# Designing a nanobody against glutaredoxin

The target is glutaredoxin from a Gammaproteobacteria bacterium: MQTKFKVVVYGTKWCIYCIAARRLLKNKKIKYENIIVSNANKRKELELLSGGKTVPQIFINSKPIGGFDQLLSLEENGFLESMLEKS

The starting nanobody, numbered sequentially along its chain: QVKLEESGGGLVQAGGSLRLSCAASGSVDAIDIVGWFRQAPGKEREFVADITLGDGSTYYADSVKGRFTIYRDNYKNTVYLQMNSLKPEDTAVYYCNALILETVQVYWGQGTQVTVSS

All structures and binding effects here are computational predictions, not experimental measurements.

1. The first candidate makes the mutation L99I in the nanobody's CDR3, and it underperforms the starting design in silico. The original leucine rests against the target's L74 and F79, both on helices. Isoleucine is just as hydrophobic but branches closer to the backbone, which may spoil the fit, although the variant yields no reliable pose to check. The starting design remains the incumbent, our best so far.

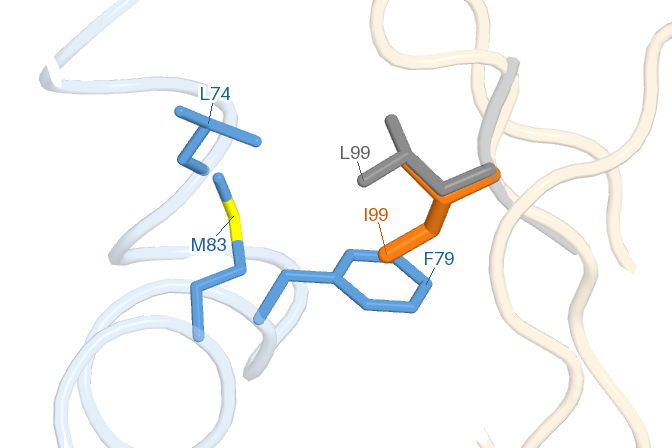
L99I near the target's L74, F79 and M83, with the old side chain in gray, the new one in orange and target residues in blue. Only one of the repeated predictions is pictured each time, with dashes for its possible hydrogen bonds; a bond that most other predictions lack is treated as absent in the text.

2. For V104N, also in CDR3, the predicted effect is negative. Valine sits against the target's I65, Q70 and L74, a largely nonpolar patch. Asparagine's amide would need hydrogen-bond partners and may find too few here, but its placement is uncertain. Valine stays.

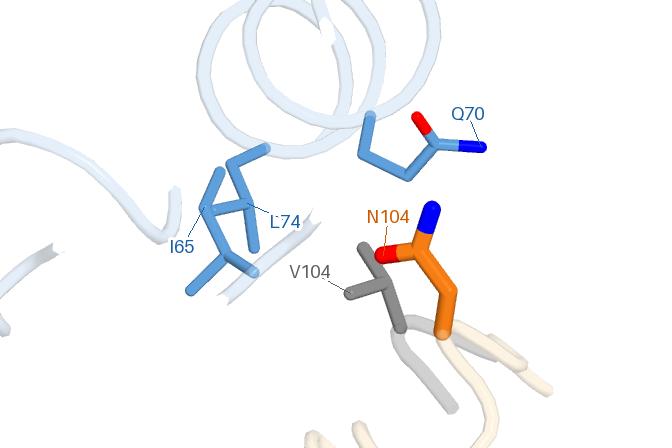
V104N beside target residues I65, Q70 and L74.

3. With L99G, predicted binding is weaker than the incumbent's. Glycine has no side chain to cover the target's L74 and F79, and it makes the backbone more flexible. No trustworthy pose emerges, but this result and L99I together suggest that both leucine's bulk and its shape matter.

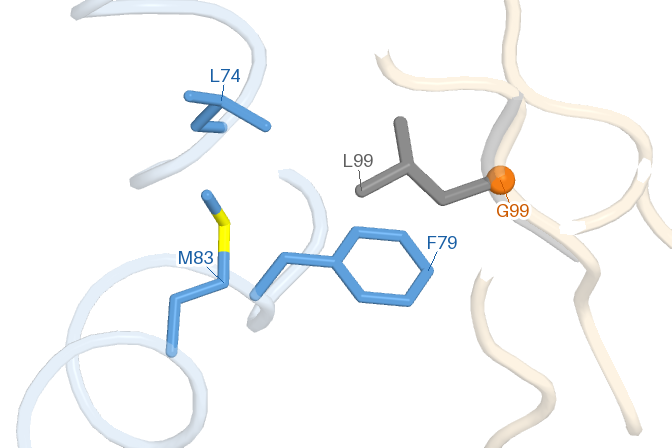
L99G with the target's L74, F79 and M83.

4. The CDR3 mutation L101E is predicted to be deleterious and is set aside. The incumbent's leucine leans on the target's M83. The variant's pose is unresolved, but pressing a carboxylate against methionine would plausibly mean giving up water with little in return.

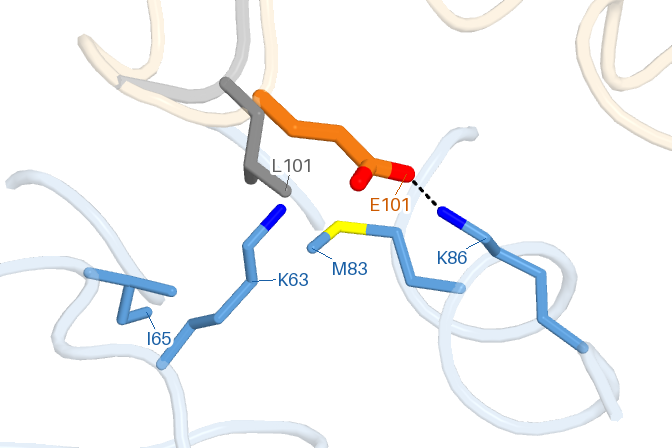
L101E among target residues K63, I65, M83 and K86.

5. Y59I, in CDR2, underperforms in silico. Tyrosine does two jobs here, hydrogen-bonding to the target's E81 while lying across E81, S82, E85 and K86. Isoleucine has neither the hydroxyl nor the broad ring, a likely reason for the decline, though the model cannot place this variant with confidence.

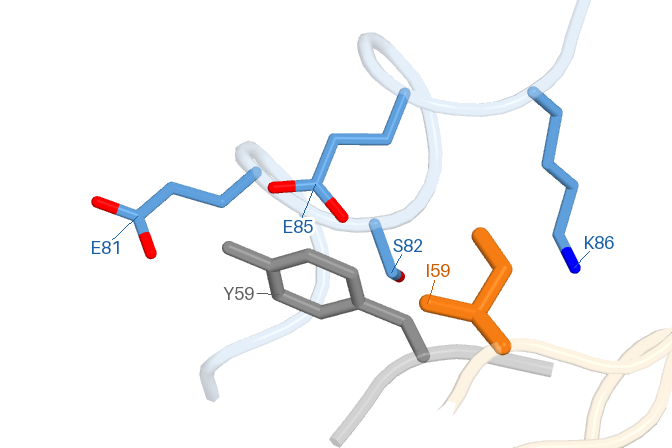
Y59I facing the target's E81, S82, E85 and K86.

6. Next door, T58E is predicted to be neutral. Threonine only grazes the target's K86, so there is probably little to lose. Without a dependable pose, there is no evidence that glutamate reaches that lysine, and the incumbent stands.

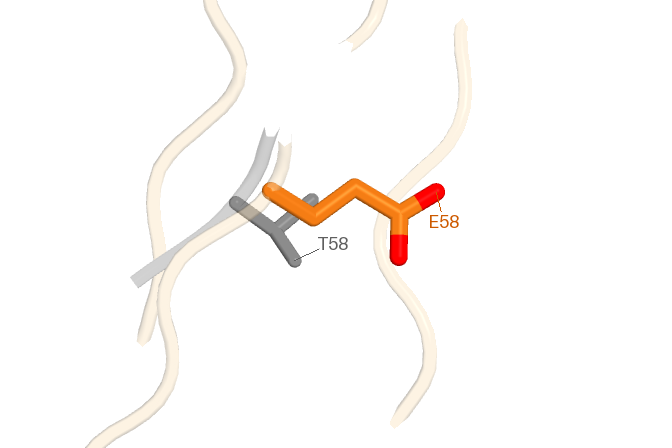
T58E, with no target residue close enough to be drawn.

7. V104A outperforms the incumbent in silico and takes its place. Where valine touched the target's I65, Q70 and L74, alanine lies against D69 and Q70, and its backbone hydrogen-bonds to S73. Elsewhere, the nanobody's F37 and D50 gain contact with the target's F79, and its F47 meets S82. In exchange, its N97 and W108 lose their hydrogen bonds to the target's N77, and its V106 leaves F79. A small nonpolar side chain may let the loop settle in a way that neither valine nor the larger, polar asparagine allows.

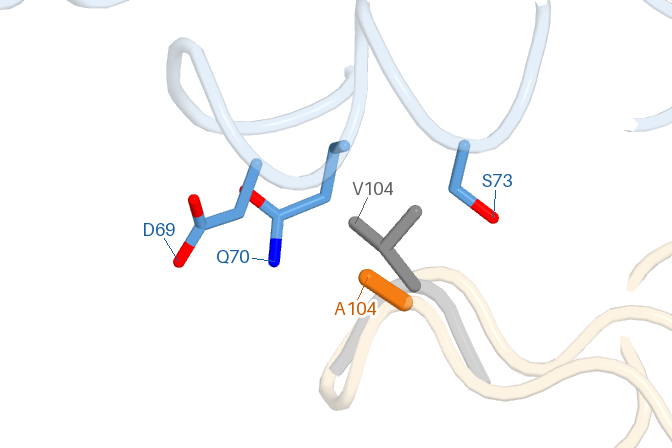
V104A alongside target residues D69, Q70 and S73.

8. The predicted effect of N97R, at the base of CDR3, is strongly negative against the new incumbent. Asparagine tucks against the target's F79. Arginine is much longer and positively charged, so it could crowd this spot, but no convincing pose is available to confirm a clash.

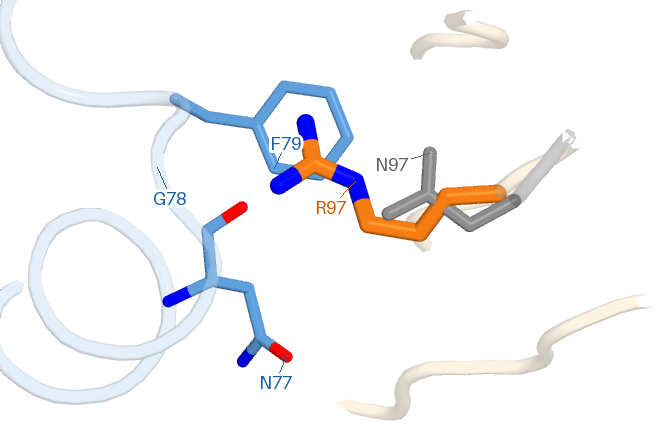
N97R near the target's N77, G78 and F79.

9. D55L, in CDR2, gives much weaker predicted binding. The incumbent's aspartate forms a salt bridge with K63, on a target strand. Although the variant's geometry is uncertain, leucine cannot pair with a charge, and losing that attraction is the simplest explanation.

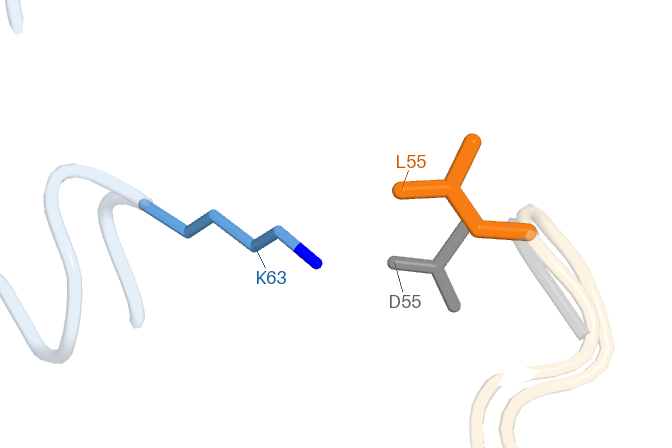
D55L with target residue K63.

10. In CDR1, I33P is predicted to be highly deleterious. Isoleucine covers the target's F79 and M83, a natural hydrophobic pairing. Proline has less reach, constrains the backbone and lacks an amide hydrogen. With no credible pose, lost packing cannot be told apart from a distorted loop.

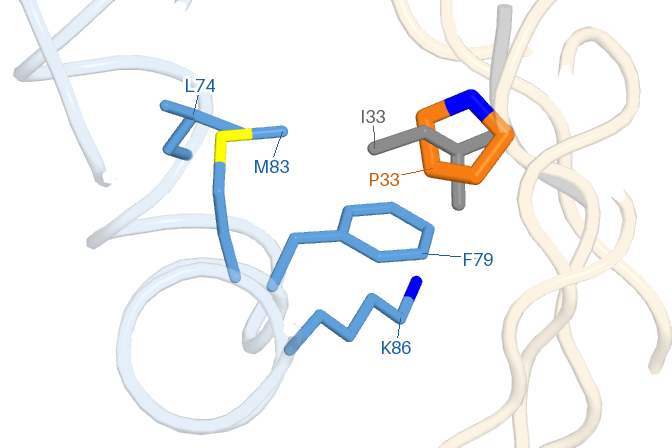
I33P near the target's L74, F79, M83 and K86.

11. S57Q, in CDR2, leaves predicted binding about the same and is not carried forward. Glutamine rests against the target's K86 just as serine does, while the nanobody's A104 loses contact with the target's Q70. The position seems to have room for a longer polar side chain without rewarding it.

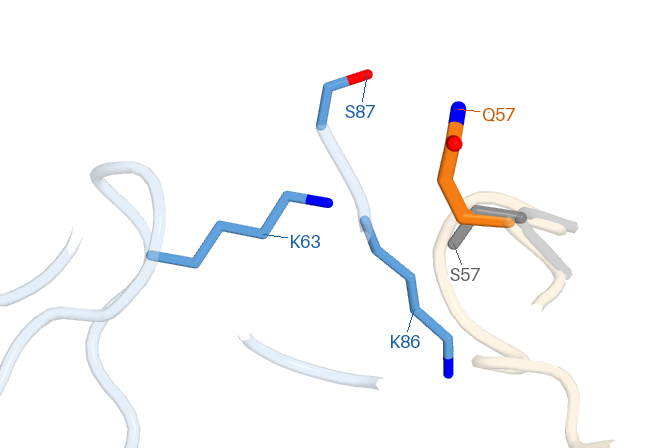
S57Q beside target residues K63, K86 and S87.

12. D50E, also in CDR2, underperforms by a wide margin in silico. Aspartate touches the target's F79, hydrogen-bonds to S82 and forms a salt bridge with K86. Glutamate keeps the charge but carries it one carbon farther out. The resulting pose is unreliable, yet the outcome suggests that this network depends on exact reach as well as charge.

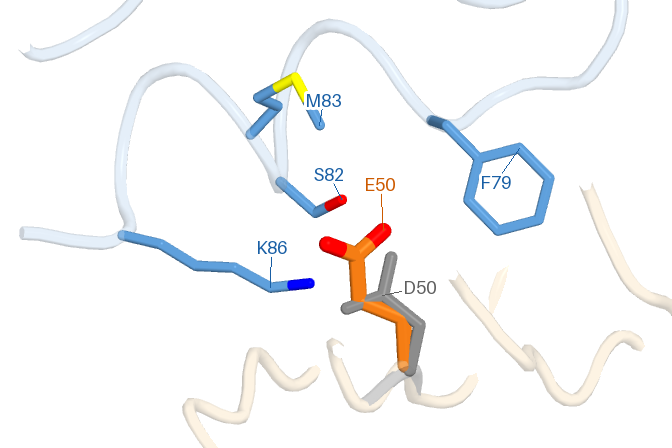
D50E with the target's F79, S82, M83 and K86.

13. For T52I, predicted binding is far weaker. This CDR2 threonine hydrogen-bonds to K86, the same target lysine that the nanobody's D50 holds. Isoleucine keeps the branched shape but has no hydroxyl, which probably accounts for the drop, though the modelled complex is too uncertain to show it.

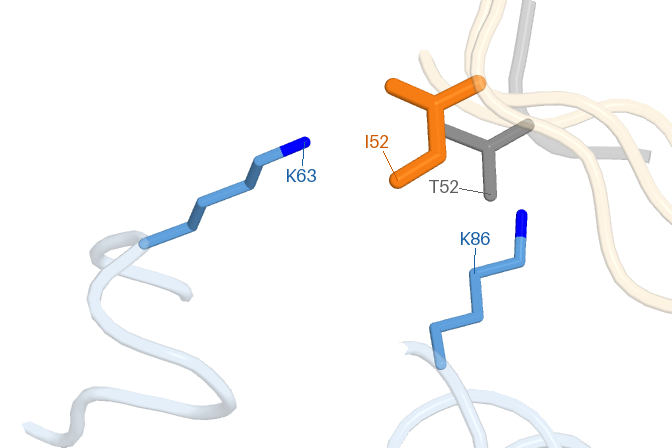
T52I near target residues K63 and K86.

14. Y59H has a strongly negative predicted effect. In the incumbent, tyrosine still hydrogen-bonds to the target's E81 and lies along S82, E85 and K86. Histidine is aromatic and can form hydrogen bonds, but it is shorter. Neither it nor isoleucine gives a firm pose, and both results point to a need for tyrosine's full span, with a hydroxyl at the tip.

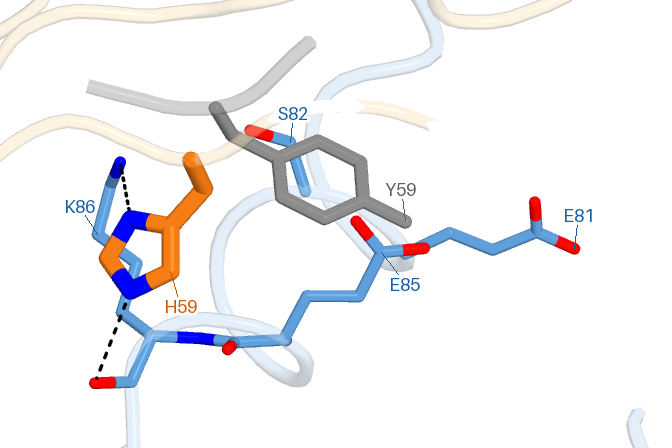
Y59H facing the target's E81, S82, E85 and K86.

15. T103R, in CDR3, greatly outperforms the incumbent in silico and replaces it. Threonine only brushed the target's Q70. Arginine hydrogen-bonds to the backbone of the target's S50 and packs against P64, with which it also makes a backbone-to-backbone hydrogen bond. The pose shifts: the nanobody's D32 gains a salt bridge with the target's K63, and its L101 reaches I60 and K63. Meanwhile, framework residue F37 leaves the target's G78 and F79, and F47 leaves S82. Arginine's long side chain, tipped with hydrogen-bond donors, plausibly anchors the loop, though the benefit may come from the whole rearrangement.

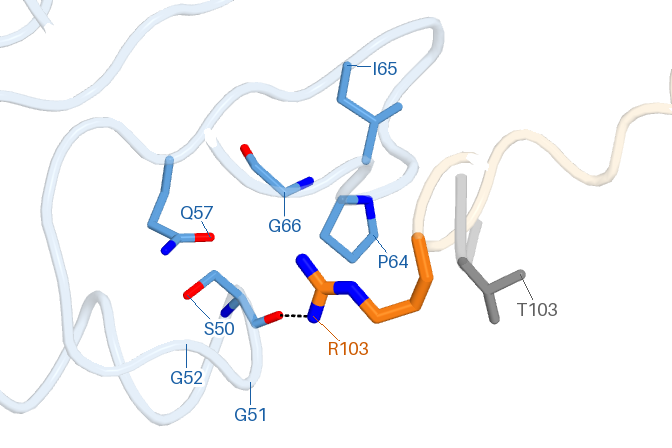
T103R among target residues S50, Q57, P64 and I65.

16. D32E, in CDR1, is predicted to be deleterious, so aspartate stays. Glutamate preserves the salt bridge with the target's K63, but other contacts move. The nanobody's I33 trades the target's M83 for F5, and its T52 switches its hydrogen bond from K86 to K4. Its Y59 loses the target's S82, while its N97 gains F79. The extra length may nudge the neighboring loops off better contacts, though these exchanges alone do not settle the cause.

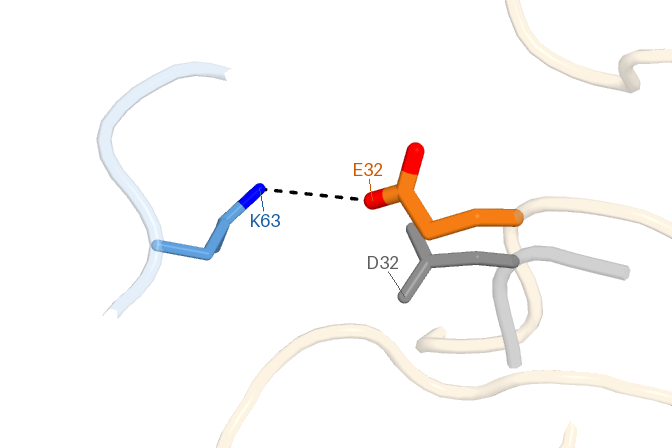
D32E with target residue K63.

The best design overall carries V104A and T103R, has a confidently modelled interface, and is predicted to bind far more strongly than the start: QVKLEESGGGLVQAGGSLRLSCAASGSVDAIDIVGWFRQAPGKEREFVADITLGDGSTYYADSVKGRFTIYRDNYKNTVYLQMNSLKPEDTAVYYCNALILERAQVYWGQGTQVTVSS

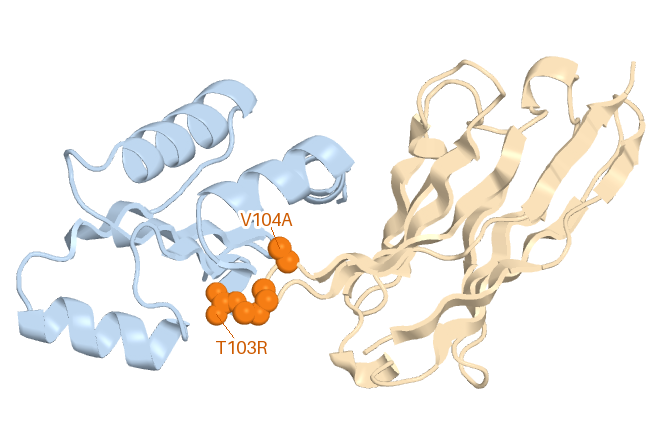
The final complex, with the target in pale blue, the nanobody in pale orange and the side chains that differ from the start as orange spheres.

So what does this glutaredoxin want from a binder? The predictions favor hydrophobic cover for its L74, F79 and M83, supplied by the nanobody's I33, L99 and L101, with V106 also touching F79. Leucine suits position 99 better than isoleucine or glycine does.

Around that patch, they favor precisely sized polar partners. The nanobody's D50 and T52 hold the target's K86, D50 also bonds to S82, and Y59 reaches E81. In the final model, the nanobody's D32 and D55 pair with the target's K63 and K4, respectively.

In CDR3, they favor a long hydrogen-bond donor at 103 beside a small residue at 104. R103 reaches the backbone of the target's S50, while the main chain of R103 and A104 bonds to the target strand at P64 and I65. A104 ends up against the target's Q70 and L74.

The predictions argue against lengthening the aspartates at binder positions 32 and 50, making 52 or 55 hydrophobic, or replacing tyrosine 59 with something shorter. They also disfavor proline at 33, arginine at 97, glutamate at 101 and asparagine at 104. Positions 57 and 58 tolerate the mutations tried, with no predicted gain.